# A two-helix minibinder on a blue-light sensor domain

The surface the binder covers is built from two helical stretches and a short strand flanked by loops, and it mixes exposed hydrocarbon with scattered charges. It belongs to a Polynucleobacter protein of the family of sensors of blue light using FAD. The binder is an 82-residue minibinder that lays two helices across this surface. All structures and changes in binding described here are predicted, not measured.

Target sequence: MLENGLVELSYRSVSSNDIGTLGLMRLSESSYRWNVAHQLTSVLFYENGHFGQLLEGGRSAVEELWGRIQKDPRHREIHLLGIRPITARRFPNSPLRLYDGKVFAAGIPELKVKLIDNISALDVELEKVKVALGFGENTASSA

Starting binder sequence: SKEEIRAEALEIIETIEQLKEKIEMYAEKAAVVEEKIKNGEEPTQNEINAADFLLSLLVFFNKDIKKMLKQLDELMAEFAAQ

Predicted complex (target, then binder):
């Protein structure tokens, strides 16, 4: 069945100085849930304090989200790059994906991630730092 | 000062620990989809989409963790020099 009234919207903006890494993660998680609920698909790019996003969906859902995007205090200097009717989504299986700007410039690679294998090595590195700096390494002692 | 170095390192460590906790949760959710495929089960399109989203977060934030670990190495060297 054809989805009547599909549009594509793209914009760029500058992140607020206080978004931070965890803030960007929380933004991405909430954006994903919103997009699933409203049948929106998108890619979001973030690099060096700058956002870029491409949104796809029904016109009313895209326009509603665009209104919310323009009021979101997590970014500023918001510039609409375009809105146009489309006949098919470019990313029909992506309510959201987060990429750095270099990924966008090189195209969107397939994610074959081996980075998960190093989570236990992360514990080792953090413990080394804690010991070296004298943090909370105390066992339950009489002190 | 050593106190300033410790305070800065603590903020970075706490951020990494929160990211690690989310990364572990994301990896577990993606593994459910991988296990379904391994067992010949068909995951739903929503499950595949969610796994792809979580993997994109893992790739993106791995760079941030590596950067933060480098910052911690620099703080350790500065601490030892005082």

Every edit is to the binder. Each variant is made from, and compared with, the working design, meaning the best design so far.

## 1. N49→F

In the N49→F variant, predicted recognition of the target is about equal to that of the working design. On the binder's second helix, N49 rests against target loop residues N93 and P95, whereas phenylalanine lies against target Y32. An aromatic contact appears to replace the loop contacts at no net profit, and the edit is not kept.

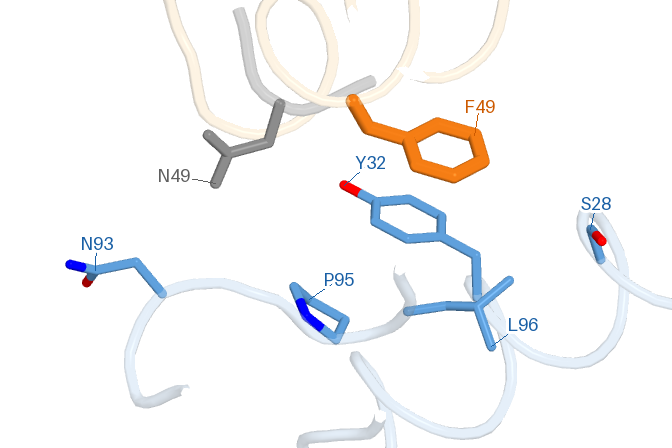
N49→F near target Y32, N93 and P95, with the old side chain gray, the new one orange and the target's residues blue. The close-ups each come from a single predicted structure, whose polar contacts are dashed; the text counts only contacts that most of the models share.

## 2. Q18→Y

The Q18→Y variant is predicted to bind the target less avidly than the working design. Both side chains, on the first helix, touch target L22. Elsewhere, binder K22 loses its salt bridge to target E29, and binder L19 and E24 part from target M25 and I119. The bulky ring may disturb the seating of this helix, so Q18 stays.

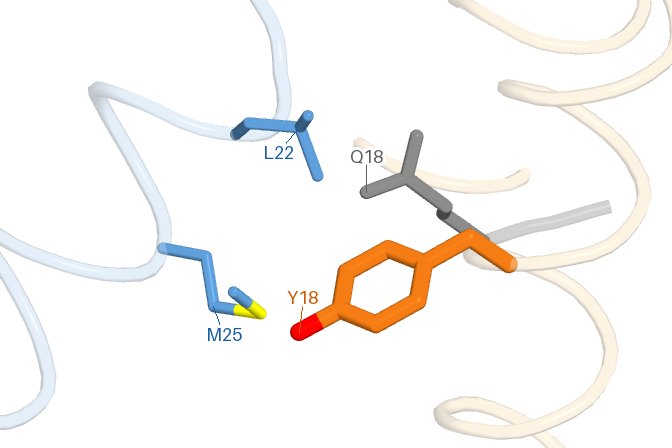
Q18→Y beside target L22 and M25.

## 3. L57→A

With L57→A, the modelled association with the target improves. Leucine on the second helix presses against target L98, which alanine only grazes. Meanwhile, binder D52 gains a hydrogen bond to target S94. Removing bulk may let the helix settle better against the strand and its adjoining loop. This variant becomes the working design.

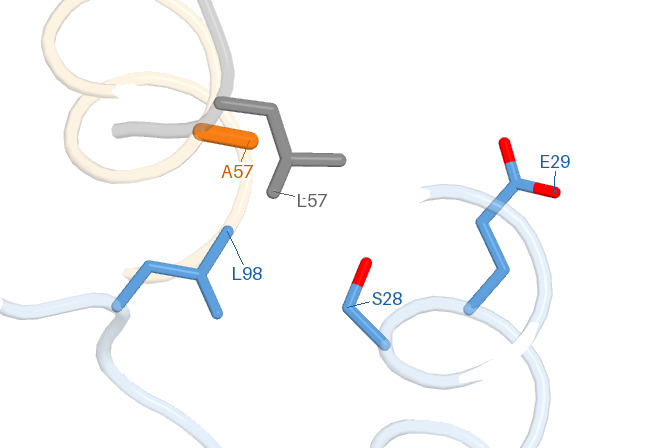
L57→A with target S28, E29 and L98.

## 4. L55→K

If you make L55→K in this binder, predicted binding goes up. Leucine, also on the second helix, hardly reaches target I108 and P109, while lysine lies against target V113. No salt bridge appears. Lysine plausibly suits this spot because its hydrocarbon stem can cover valine while its charged tip stays in water. The edit is carried forward with L57→A.

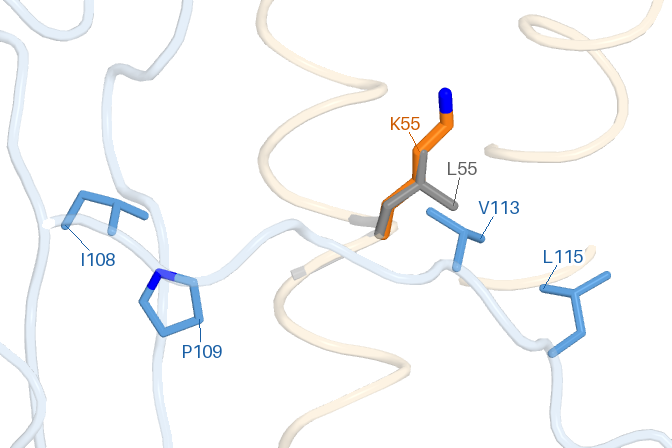
L55→K near target I108, P109 and V113.

## 5. T15→V + N49→L

Relative to the working design, T15→V + N49→L is predicted to strongly disfavor complex formation. Beforehand, binder T15 touches target L22 and binder N49 touches target P95. The variant has no reliable modelled placement, so its contacts cannot explain the loss. Both edits remove a polar group, but neither can be blamed alone, and position 49 has already tolerated phenylalanine. Both are discarded.

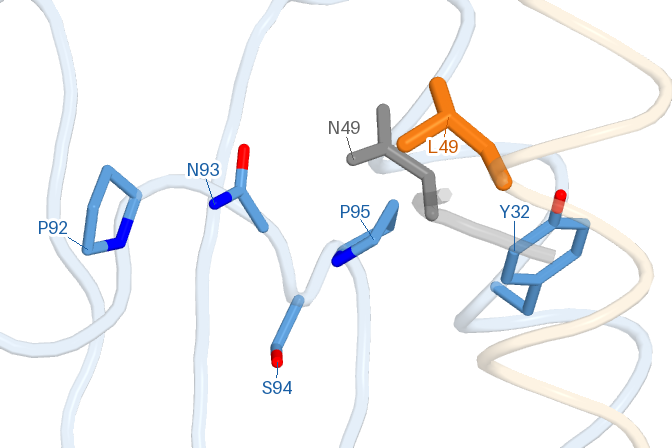
N49→L near target Y32, N93 and P95.

## 6. K20→R + L58→K

Introduced into the working design, K20→R + L58→K produces a large predicted loss in binding. Arginine on the first helix preserves the lysine's contacts with target I119 and L122 and its salt bridge to target D123. On the second helix, position 58 trades nonpolar contact with target L115 for a salt bridge to target D117. That trade is the likelier cause, since an ion pair may not repay the loss of buried hydrocarbon, but the edits are not tested separately. Neither is kept.

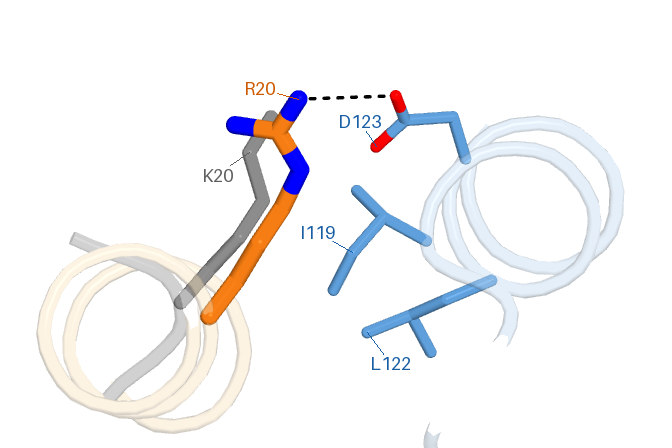
K20→R with target I119, L122 and D123.

## 7. D52→N

In the D52→N variant, computed recognition of the target is poorer than in the working design. Aspartate on the second helix forms a salt bridge with target R97 and a hydrogen bond with target S94. Asparagine gives up both and bonds to the backbone of target N93 instead. The two side chains are nearly the same shape, which suggests that the negative charge is what counts. D52 is retained.

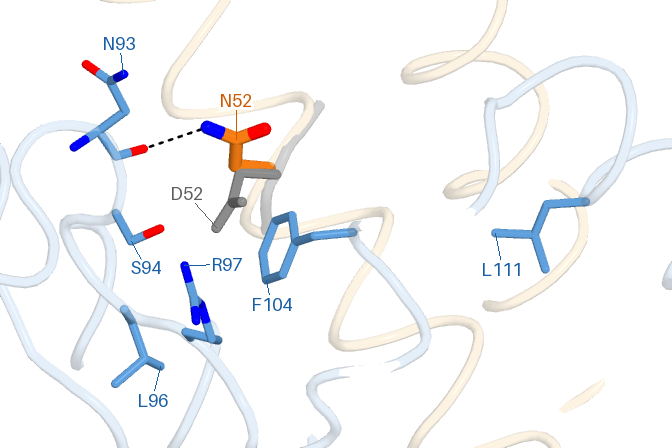
D52→N with target N93, S94 and R97.

## 8. L75→I

The L75→I variant is predicted to bind about as well as the working design. Late in the second helix, either isomer merely brushes target L133, so moving the branch point probably changes little at the interface. L75 stays.

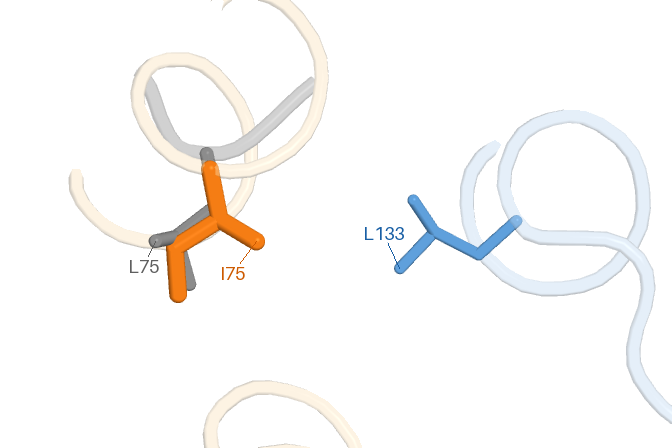
L75→I beside target L133.

## 9. Y26→I

With Y26→I, the modelled association seems to hold. Tyrosine on the first helix lies against target E29 and hydrogen-bonds to it, while isoleucine only skims target L115. Binder E17 also loses its salt bridge to target K130. New contacts from the second helix to target N93 and M25 may compensate. The working design is unchanged.

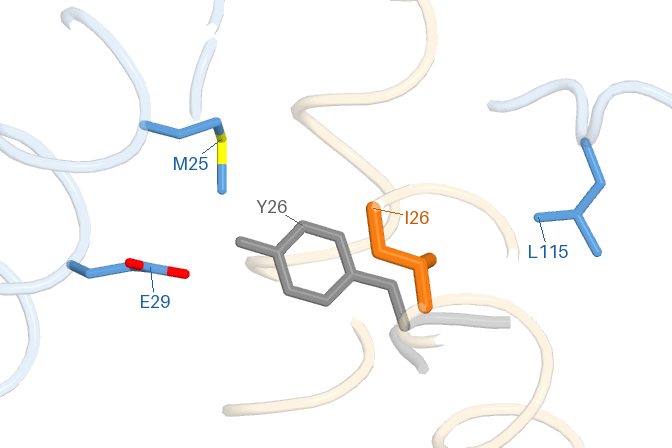
Y26→I with target M25, E29 and L115.

## 10. F60→I + F61→L

If you make F60→I + F61→L, predicted binding goes up. On the second helix, F60 touches target L24, Y46, L98, Y99 and D100, and F61 touches target T21, L24, M25 and L98. The replacements reach less far: I60 meets target M25, L98 and Y99, and L61 meets target M25. Binder F53 now reaches target L98 as well.

Smaller aliphatic side chains may fit between the target's helix and strand with less crowding than the rings, although the credit cannot be divided between the edits. Both join the working design.

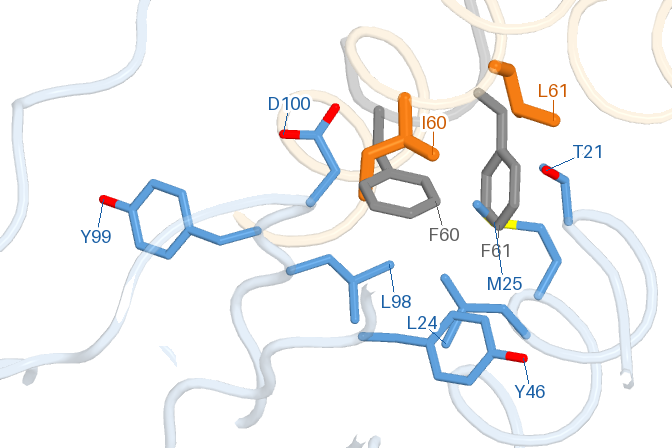
F60→I + F61→L among target T21, L24, M25, Y46, L98, Y99 and D100.

## 11. I60→W

Relative to the working design, I60→W is predicted to disfavor complex formation. Tryptophan keeps the isoleucine's partners and extends to target T21, L24, Y46 and D100. However, binder F53 loses target L98, and binder A57 loses target M25. The large ring may prop the helix away from the surface, which would agree with the previous variant: touching more residues need not mean fitting better. I60 stays.

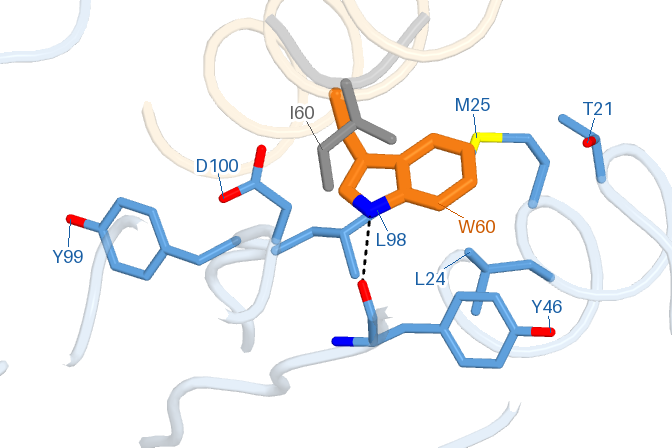
I60→W among target T21, L24, M25, Y46, L98, Y99 and D100.

## 12. A50→Y

Introduced into the working design, A50→Y produces no net change in predicted binding. The backbone at this second-helix position hydrogen-bonds to target Y32 either way, and the new ring adds contact with that residue. This gain may be cancelled as binder D52 loses its bonds to target S94 and R97, and binder Q45 its bond to target N93. The edit is not adopted.

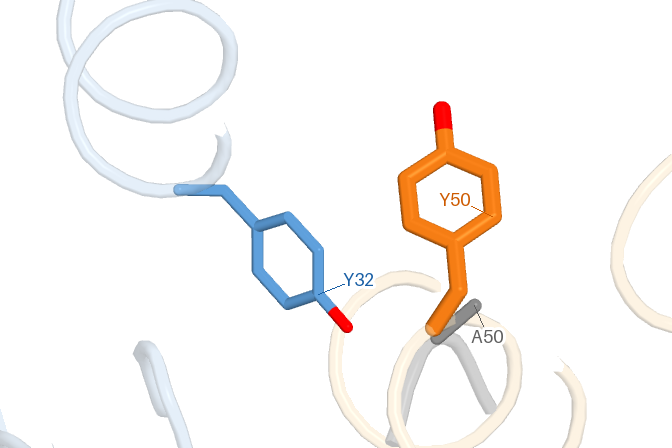
A50→Y beside target Y32.

## 13. R6→K

In the R6→K variant, predicted recognition is on a par with that of the working design. Near the start of the first helix, arginine lies on target F135 and hydrogen-bonds to the backbone of target L133. Lysine keeps only the F135 contact, so the hydrogen bond appears dispensable. With nothing gained, R6 remains.

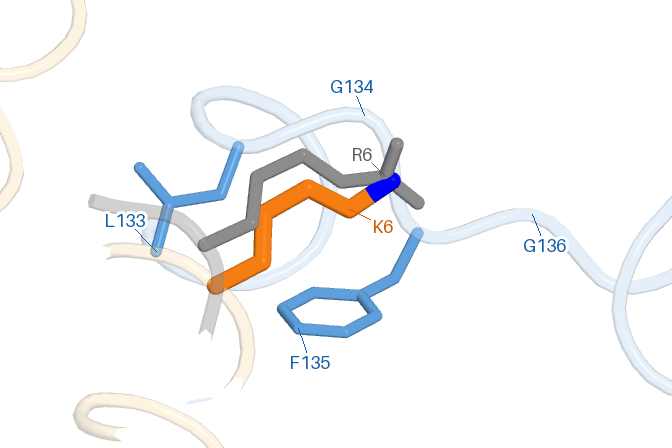
R6→K near target L133 and F135.

## 14. S56→K

The S56→K variant is predicted to bind far less avidly than the working design. Serine on the second helix sits against target L98 and hydrogen-bonds to its backbone. With lysine, the complex cannot be modelled with confidence, so any explanation is tentative. A long side chain probably lacks room against the strand, and it would bring positive charge near target R97. S56 is retained.

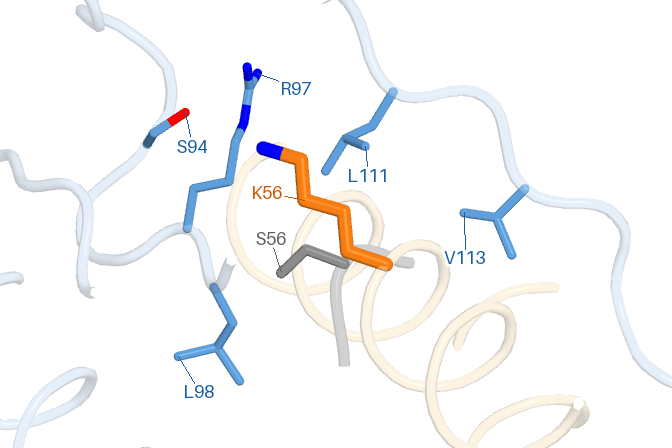
S56→K laid onto the earlier design's pose, near target S94, R97 and L98.

## 15. A27→S

With A27→S, the computed association is essentially unchanged. In the working design this first-helix alanine has no persistent target contact, and serine gains none, so the added hydroxyl apparently has nothing to engage. A27 stays.

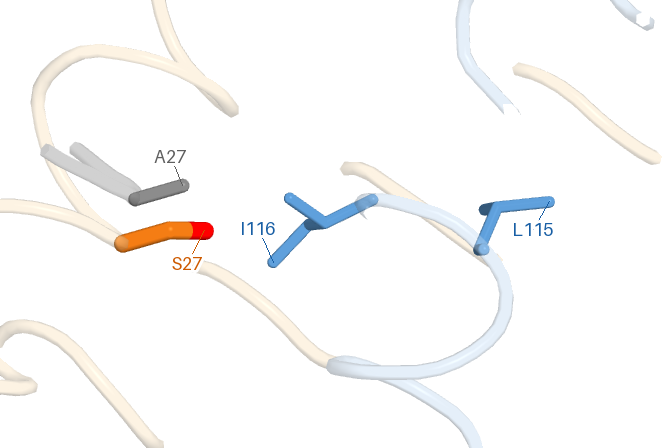
A27→S near target L115 and I116.

## 16. R6→K + I48→L

If you make R6→K + I48→L, predicted binding stays put. Lysine again lacks the arginine's backbone hydrogen bond, though here it touches both target L133 and F135. On the second helix, I48 barely reaches target N93, and leucine makes no lasting contact. Both positions appear to tolerate conservative exchange, and neither edit is kept.

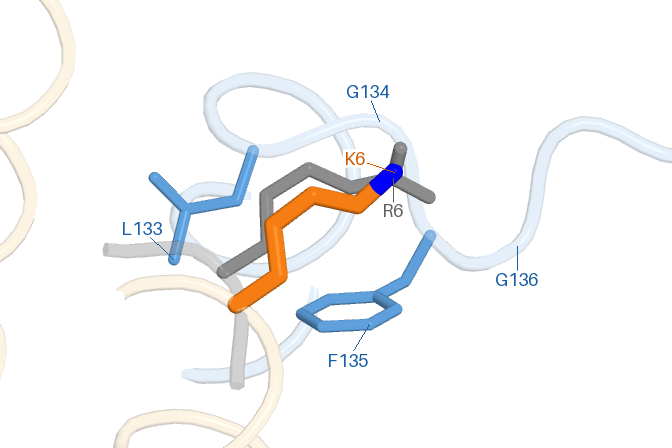
R6→K near target L133 and F135.

## 17. M25→S

Relative to the working design, M25→S is predicted to leave complex formation unaffected. This is the binder's own M25, on its first helix, and neither it nor serine makes sustained contact with the target, which probably explains the indifference. The edit is not adopted.

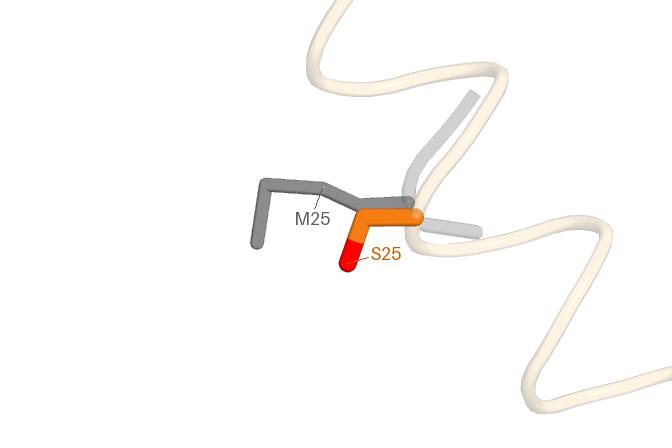
M25→S, with no target residue close enough to be drawn.

## What the target asks of a binder

The best design overall comes from variant 10 and carries L55→K + L57→A + F60→I + F61→L. It is predicted to bind far better than the starting design, with a confidently modelled interface.

Final binder sequence: SKEEIRAEALEIIETIEQLKEKIEMYAEKAAVVEEKIKNGEEPTQNEINAADFLKSALVILNKDIKKMLKQLDELMAEFAAQ

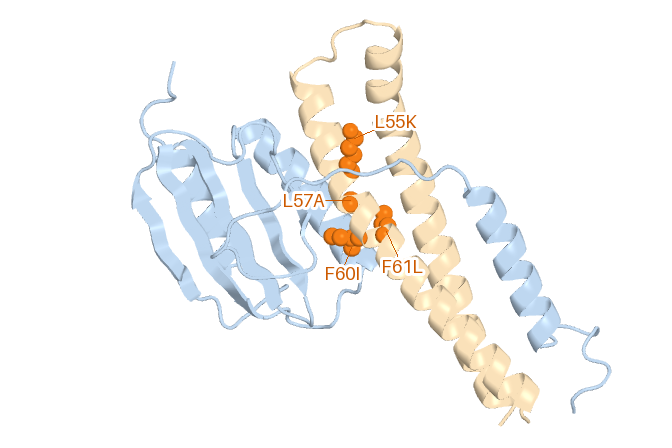
The whole final complex, with the target pale blue, the binder pale orange and side chains that differ from the start as orange spheres.

The predictions favor a close, uncrowded fit of the second helix against target M25 and the strand around target L98. That means a small serine at binder position 56 to bond to the strand's backbone, alanine at 57, and medium aliphatic side chains at 60 and 61. They also favor aspartate at 52, facing target R97 and S94, and lysine at 55, lying against target V113.

Other modelled contacts persist without being tested individually. Binder F53 meets target Y32 and L98, while binder I16, I65, L69, L72, M76 and F79 cover the nonpolar stripe from target L122 to L133. Binder K20 and K63 pair with target D123 and D100. Binder positions 6, 25, 26, 27, 48, 50 and 75 tolerate the substitutions tried.

The predictions argue against tryptophan at binder position 60, lysine at 56, tyrosine at 18 and neutral asparagine at 52. They also disfavor T15→V + N49→L and K20→R + L58→K, each judged only as a pair. On this surface, added bulk often rearranges neighboring contacts, and the predictions favor side chains that leave room for the whole helix to settle.